Redesigning a minibinder against a Streptomycetaceae zinc finger protein

The target is a zinc finger protein from Streptomycetaceae, or possibly one domain of it: MLHKMHAEYGDQGRSGPVARWHMVQDEKHVGLCGRDLPEDAATLDSTEWGRTEEPCCRQCGVVWFQSVPFLADEHDRSSYLNK

The starting design is a 94-residue minibinder: SNLSPREVIREGERLRNRLLAEVDSLTKEEFVRTIDEVIELAESLPDIERVRKTIEFLRDYRNVSPKAVSNAAFVLMKPINLLIKVAEEEIAAQ

Folding the sequences together gives this model.
């Protein structure tokens, strides 16, 4: 399982700032929280989780950490995520 | 840095509870101090790969932007949980 951060936008859409970051599995376009996200949403590497100034979806964080243990999963997949 | 595994568990639970209570109001200074407290817990545990990598993560995480602190503070629950688990494994091995 591979994860990336995907943007949720506010009322101004992509012209405005990122309203919230969501964690998304594989090539999906739905946050782990269940929210649908634009197919062309901005993305960040999963290692940026917690480092952004914009809010990170806490429900995505809960689900991600339950399914991807701290350190072990990142180390098992880091070579694949870095191309 | 000479905490017993039971003391690591107790202090880890205390830090986790404090973070849960304060995540949205934590200053950068308090965040960095909390990270340093977690590093001290890690330094009391065996020098194994999981513990070393946790320390490396924590040292890097001290550098997050002040504006990211509430997001980053929520993330700290996970390294604390790992350290508690290592301490529990140490107790079980005795």
């Amino acid at each position: 399982m591979l994860h990336k951060m995907h943007a949720e936008y506010g009322d101004q859409g992509r012209s405005g700032p990122v309203a919230r970051w969501h964690m998304v599995q594989d090539e999906k376009h739905v946050g782990l929280c269940g929210r649908d996200l634009p197919e062309d949403a901005a993305t960040l590497d999963s290692t940026e989780w917690g480092r952004t100034e914009e809010p990170c979806c806490r429900q995505c964080g809960v689900v991600w950490f339950q399914s991807v243990p701290f350190l072990a999963d990142e180390h098992d997949r880091s070579s694949y995520l870095n191309k | 840095s000479n905490l017993s595994p039971r003391e690591v568990i107790r202090e880890g639970e205390r830090l986790r509870n404090r973070l849960l209570a304060e995540v949205d109001s934590l200053t950068k200074e308090e965040f960095v101090r909390t990270i340093d407290e977690v590093i001290e817990l890690a330094e009391s545990l065996p020098d194994i790969e999981r513990v070393r990598k946790t320390i490396e993560f924590l040292r890097d995480y001290r550098n997050v932007s002040p504006k990211a602190v509430s997001n980053a503070a929520f993330v700290l629950m996970k390294p604390i949980n790992l350290l508690i688990k290592v301490a529990e494994e140490e107790i079980a091995a005795q």

All structures and binding outcomes here are computed predictions, not laboratory measurements.

The binder meets the site mainly through helices 3 and 4. Its D60, Y61, K67, A68, N71 and A72 face the target loop from W49 to C56, while its T54, F57, K78, P79 and L82 surround target F70. On a target helix, R58 forms a salt bridge with binder D24 and lies against binder F74. Each trial makes replacements in the running best, initially the starting design.

Trial 1. With T54L and Y61L, predicted affinity falls far below that of the running best. Binder T54 rests on target F70, while Y61 hydrogen-bonds to the backbone of target W49 and lies against G50 and R51. Leucine cannot make that side-chain bond, but the variant has no reliable pose, and either replacement could be responsible.

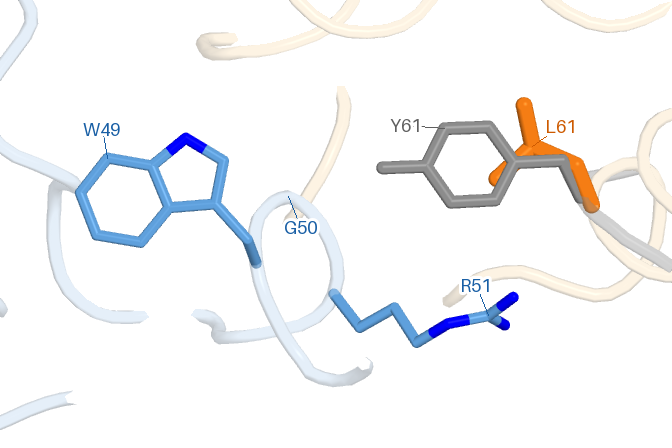
Y61L is overlaid on the earlier pose near target W49, G50 and R51, with the old side chain gray, the new one orange and target residues blue. These views use one predicted model apiece and draw its polar contacts as dashes; the discussion ignores those that don't recur across predictions.

Trial 2. In the V23L, Y61D, F74V and K78L variant, predicted recognition of the target is far poorer than in the running best. Beforehand, binder V23 grazes target R58, F74 lies against that arginine, and K78 touches target F65 and F70. No dependable complex emerges. Removing two aromatic rings and a lysine plausibly strips away too much packing.

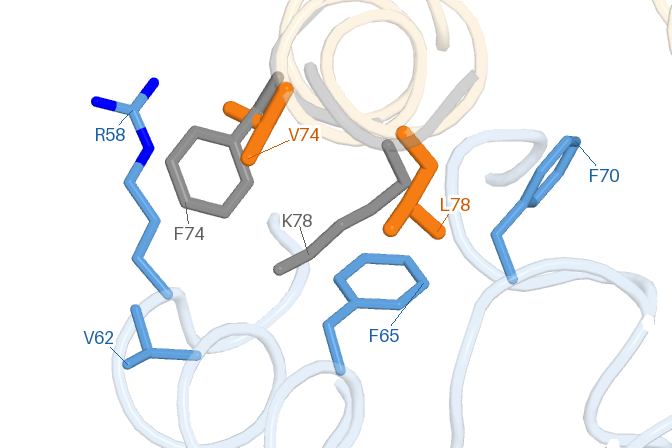
K78L and F74V are overlaid on the earlier pose near target R58, V62, F65 and F70.

Trial 3. Versus the running best, the Y61D variant is predicted to be a much weaker binder. This replacement alone leaves the binding pose uncertain. A short, charged aspartate probably suits this packing position poorly, supplying neither tyrosine's surface against target G50 and R51 nor its reach to the W49 backbone.

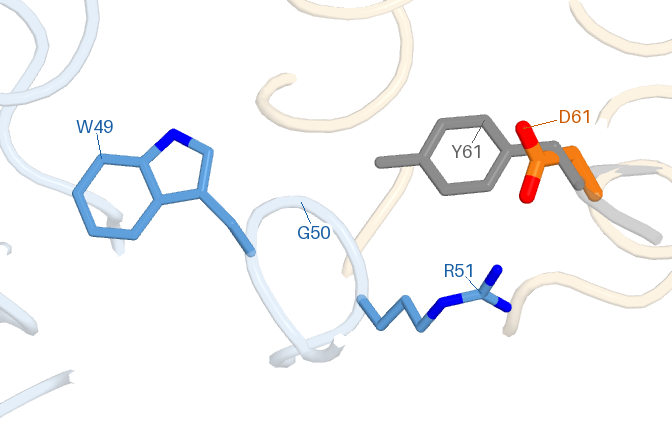
Y61D is overlaid on the earlier pose near target W49, G50 and R51.

Trial 4. With F57M and L82F, predicted affinity improves greatly over the running best, and both are carried forward. Binder M57 keeps the contact with target F70 and adds H75. Binder F82 stays on target F70, while positions 82 and 53 both lose target L71. A flexible methionine or a new aromatic neighbor may fit better around F70, but the trial cannot separate their effects.

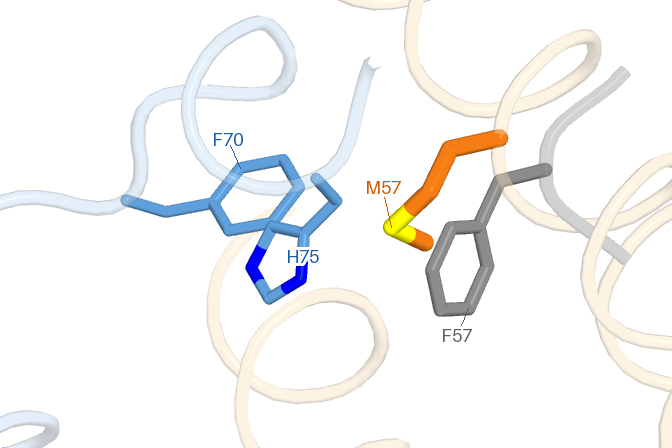
F57M is shown with target F70 and H75.

Trial 5. In the L41V, R50E, M57F and Y61M variant, predicted recognition improves over the running best, and all four are kept. The restored binder F57 touches target Y80 as well as F70 and H75. Binder position 61 trades target W49, R51 and H75 for Y80, a ring well suited to methionine's nonpolar chain. R50E gives up target F70 and L71, and position 41 has no stable contact before or after. Binder D60 switches from target R51 to S79, and binder R16 gains target F65. Engaging the Y80 loop may outweigh the losses, though no single replacement can take credit.

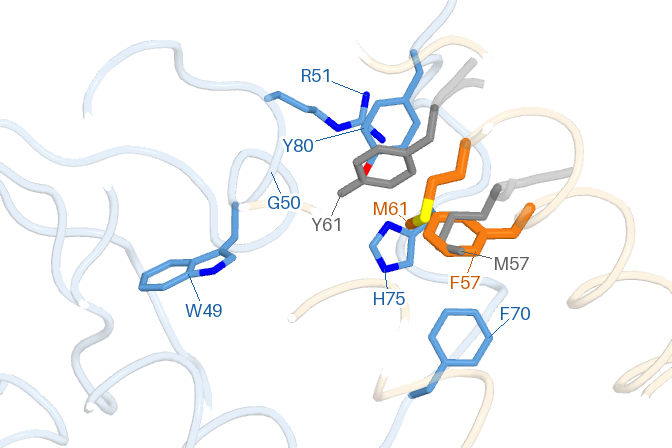
M57F and Y61M are shown with target W49, G50, R51, F70, H75 and Y80.

Trial 6. Versus the running best, the P79W variant is expected to be the weaker binder. Tryptophan retains proline's contact with target F70 and reaches H75, but binder T54 and F57 lose F70, and binder K53 loses its salt bridge to target D73. The large ring seems to crowd out its neighbors, at a cost that new contacts elsewhere do not repay.

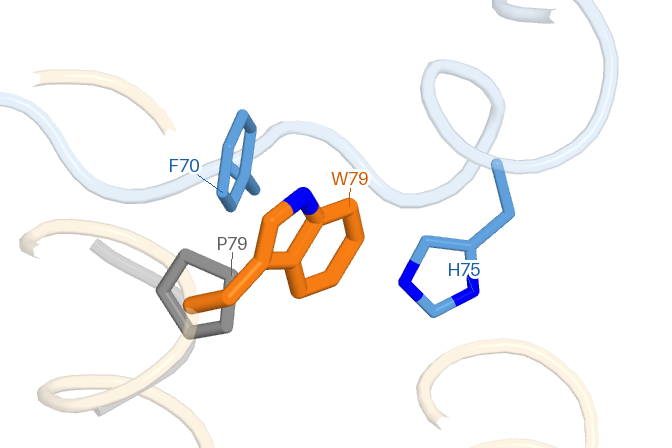
P79W is shown with target F70 and H75.

Trial 7. With R16L, M61F, N63E and F74Y, computed affinity drops sharply from the running best. The original side chains cover two target patches: R16 meets F65 and F74 meets R58, G61, V62 and F65, while M61 meets Y80 and N63 meets Y80 and L81. Tyrosine's extra hydroxyl may fit poorly against the target helix, but without a trustworthy pose the cause stays open.

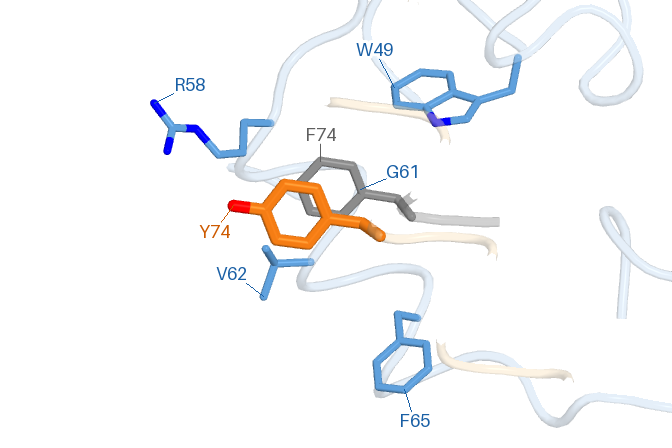
F74Y is shown with target W49, R58, G61, V62 and F65.

Trial 8. In the K67E and F74L variant, modelled recognition is much poorer than in the running best. Binder K67 lies against target E53, so glutamate could bring like charges together, while leucine removes the ring that covers the target helix. Either could explain why the variant finds no convincing placement.

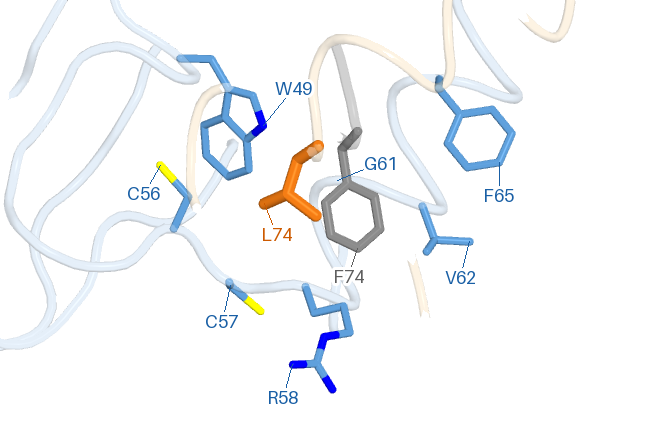
F74L is shown with target W49, C56, C57, R58, G61, V62 and F65.

Trial 9. Versus the running best, the K53H and V64H variant is predicted to bind far more weakly. Binder K53 pairs with target D73, and V64 leans on target Y80. Histidine, shorter than lysine and mostly neutral, is a doubtful salt-bridge partner, and it is bulkier and more polar than valine. The pose is too uncertain to show which matters.

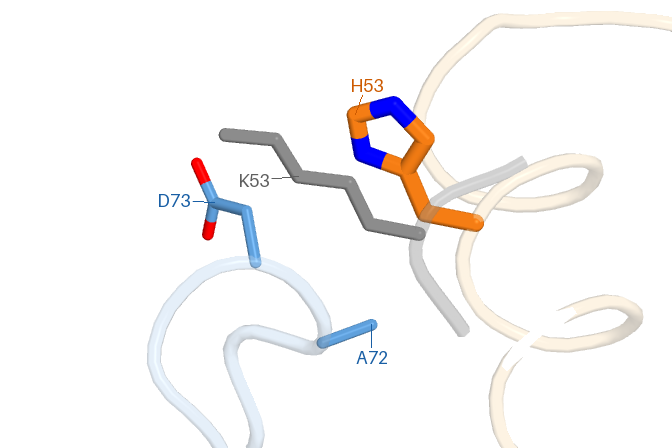
K53H is shown with target A72 and D73.

Trial 10. With K53R and V75E, predicted affinity is greatly diminished versus the running best. Arginine preserves the positive charge facing target D73, whereas glutamate puts a charge where binder V75 nestles against target W49 and W64. That makes V75E the likelier cause, although it is not tested alone and the variant has no reliable pose.

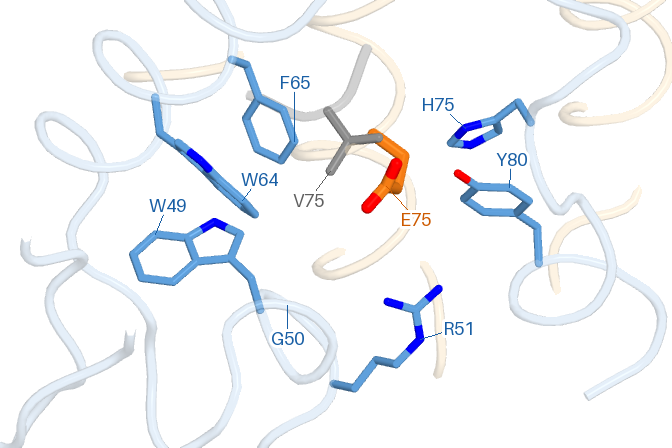
V75E is shown with target W49, G50, R51, W64, F65, H75 and Y80.

Trial 11. In the F74L variant, predicted recognition is far poorer than in the running best. This isolates one replacement from trial 8, and it is enough to unsettle the pose. Target G61 has no side chain, probably leaving a hollow among R58, V62 and F65 that a flat phenyl ring fills better than branched leucine.

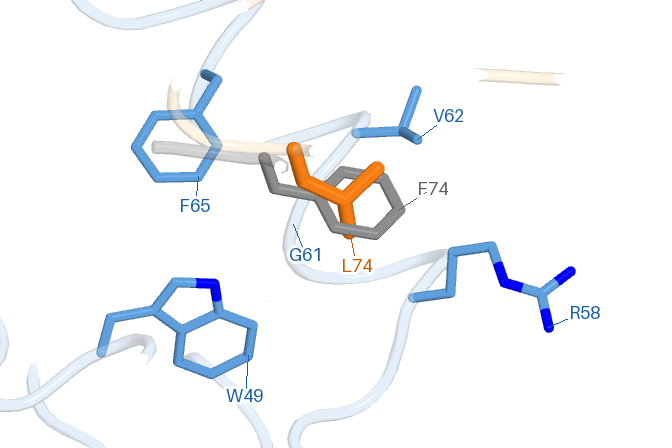
F74L is shown with target W49, R58, G61, V62 and F65.

Trial 12. Versus the running best, the P79A variant is predicted to be the stronger binder, and it is carried forward. Alanine still touches target F70. Binder L20 gains target F65 and binder N71 gains a backbone hydrogen bond to target W49, while binder D60 loses its bond to target S79. Replacing proline restores a backbone NH, which may let helix 4 settle without the bulk that tryptophan brings.

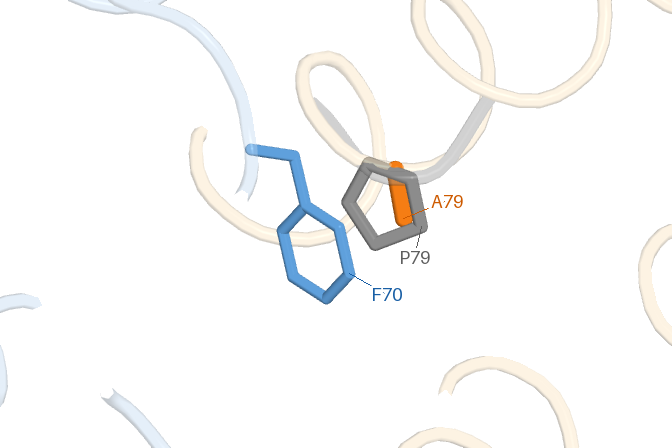
P79A is shown with target F70.

Trial 13. With M61K and K78Y, modelled affinity falls steeply from the running best. Binder K78 lies along target W64, F65 and F70 and hydrogen-bonds to the backbone of V68 and P69, a double role that rigid tyrosine is unlikely to copy. M61K also adds charge where methionine meets target Y80. No credible pose remains to distinguish these effects.

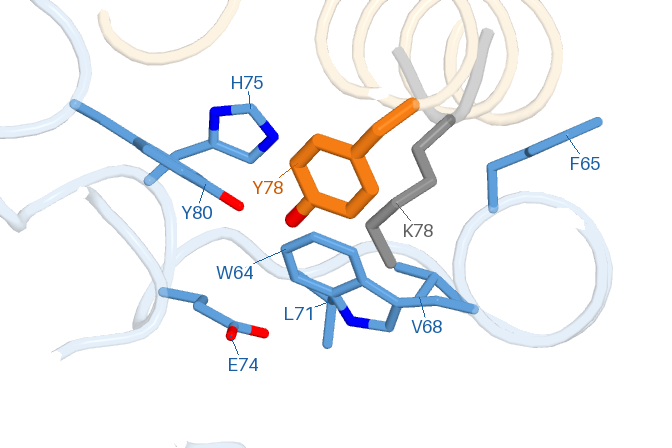
K78Y is shown with target W64, F65, V68, L71, E74, H75 and Y80.

Trial 14. In the D24N, K53I, D60I and M61R variant, computed recognition is much poorer than in the running best. The first two replacements remove salt bridges to target R58 and D73. Binder I60 loses aspartate's bond to the target Y80 backbone and only brushes K83, while R61 finds no stable partner. The binder shifts, and its N63 and V64 also leave Y80, suggesting that several anchors fail together.

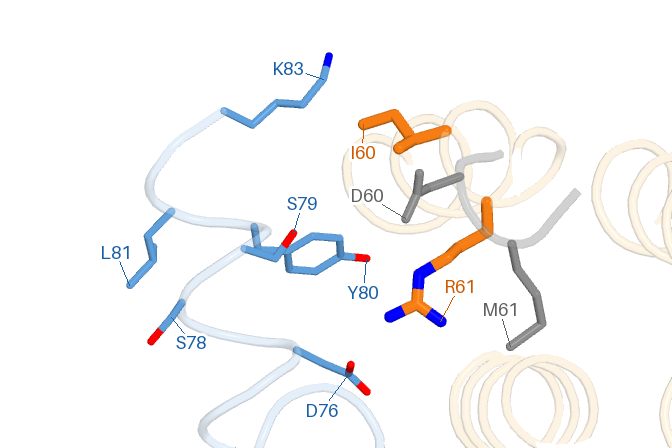
D60I and M61R are shown with target D76, S78, S79, Y80, L81 and K83.

Trial 15. Versus the running best, the F82L variant is predicted to be about as good a binder, and F82 stays. Both side chains touch target F70. Binder D60 regains its bond to target S79, while binder N71 loses one to target T52. In this background, position 82 apparently does not need an aromatic ring.

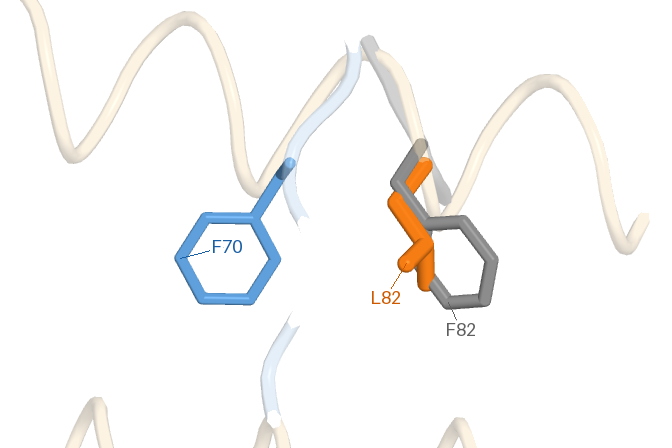
F82L is shown with target F70.

Trial 16. With R16E, F57D, F74E and K78L, expected affinity is far below that of the running best. Acids replace binder R16 and F74 beside target F65, and binder F57 among target F70, H75 and Y80. Leucine also lacks lysine's hydrogen-bonding tip. Burying charge against these rings is probably costly, though the variant cannot be placed with confidence.

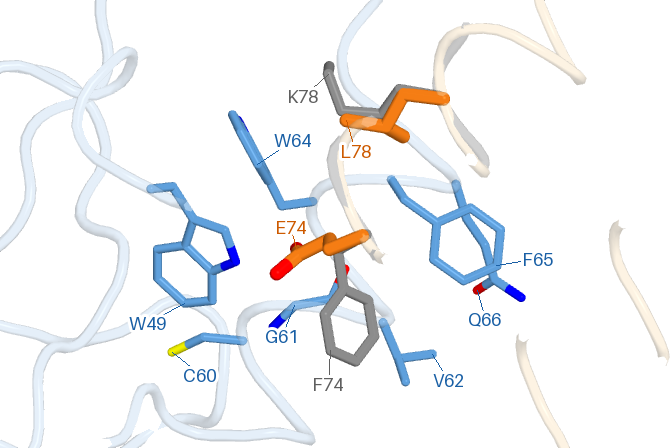
K78L and F74E are overlaid on the earlier pose near target W49, C60, G61, V62, W64, F65 and Q66.

Trial 17. In the K67E, N71I, V75M and K78R variant, predicted recognition is far poorer than in the running best. Binder N71 hydrogen-bonds to the backbone of target T52, E54 and C56, which an isoleucine side chain cannot do. The other replacements reverse a charge beside target E53 and enlarge two side chains beside target W64. No clear pose results, and any of them may contribute.

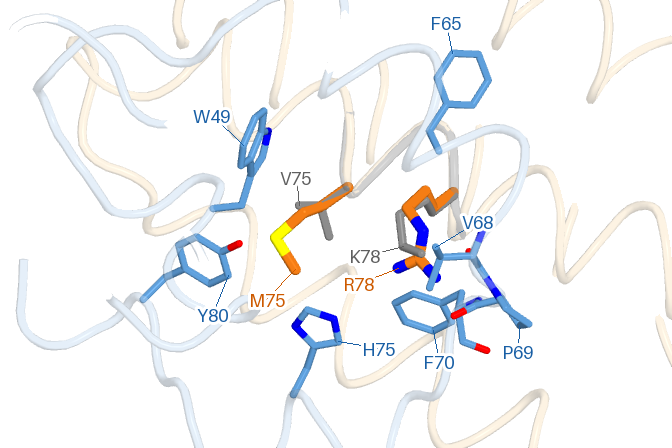
K78R and V75M are overlaid on the earlier pose near target W49, F65, V68, P69, F70, H75 and Y80.

Trial 18. Versus the running best, the D24G and D60E variant is modelled as the weaker binder. Glycine gives up the salt bridge to target R58. Where binder D60 hydrogen-bonds to the target Y80 backbone, E60 merely skims S78, S79 and Y80. Length may matter even when charge is conserved, although the two losses are not separated.

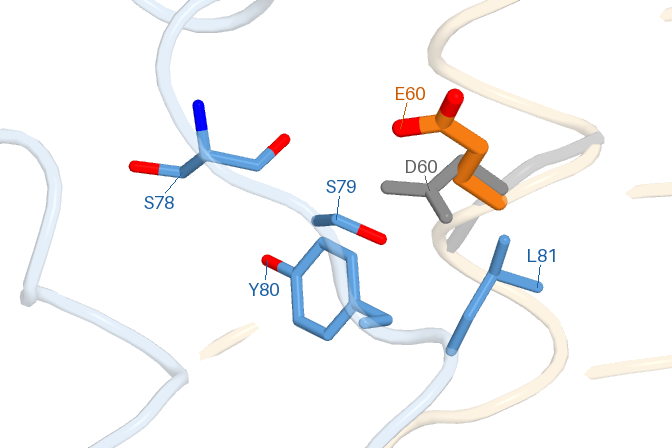
D60E is shown with target S78, S79, Y80 and L81.

Trial 19. With L20F, F57L, N63M and F82L, predicted affinity is greatly diminished versus the running best. Binder F20 adds target V62, L57 adds target R77, and L82 keeps target F70. Binder E56 also gains a salt bridge to R77. However, binder positions 60 and 63 stop packing against target Y80, and K78 loses its bond to the target P69 backbone. These losses may outweigh the gains, but the contacts do not clearly explain so large a drop.

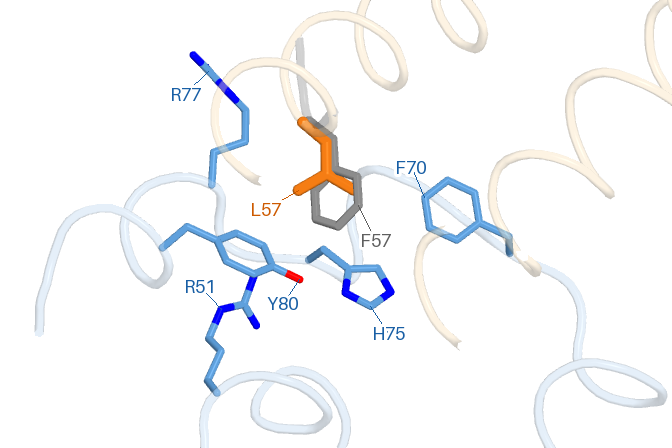
F57L is shown with target R51, F70, H75, R77 and Y80.

The overall best is the design from trial 12, which carries L41V, R50E, Y61M, P79A and L82F and is predicted to bind far better than the start, with a confidently modelled interface.

Its sequence is: SNLSPREVIREGERLRNRLLAEVDSLTKEEFVRTIDEVIEVAESLPDIEEVRKTIEFLRDMRNVSPKAVSNAAFVLMKAINFLIKVAEEEIAAQ

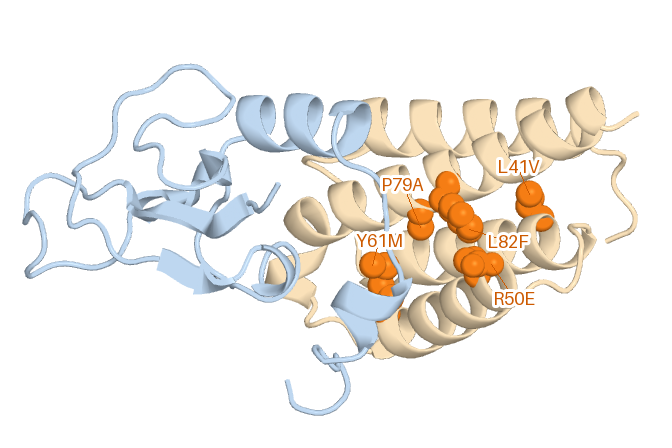
The final complex shows the target in pale blue and the binder in pale orange, with side chains that differ from the start as orange spheres.

Against this target, the predictions favor a binder whose helix 4 combines close nonpolar packing with hydrogen bonds to the target backbone. That means phenylalanine at 74 over target G61, a compact valine at 75 against target W49 and W64, asparagine at 71 for the target T52 to C56 loop, and lysine at 78 for both packing and bonding. Beside target F70, alanine is preferred at 79, and either phenylalanine or leucine serves at 82.

The favored binder also holds target Y80 with F57, a short acid at 60, an uncharged methionine at 61, N63 and V64, and keeps salt bridges from D24 and K53 to target R58 and D73. Support for these, as for positions 71, 75 and 78, comes mostly from contacts and combined replacements. The clearest things to avoid, each tested alone, are aspartate at 61, leucine at 74 and tryptophan at 79. More tentatively, the predictions disfavor new charges against the target's aromatic rings.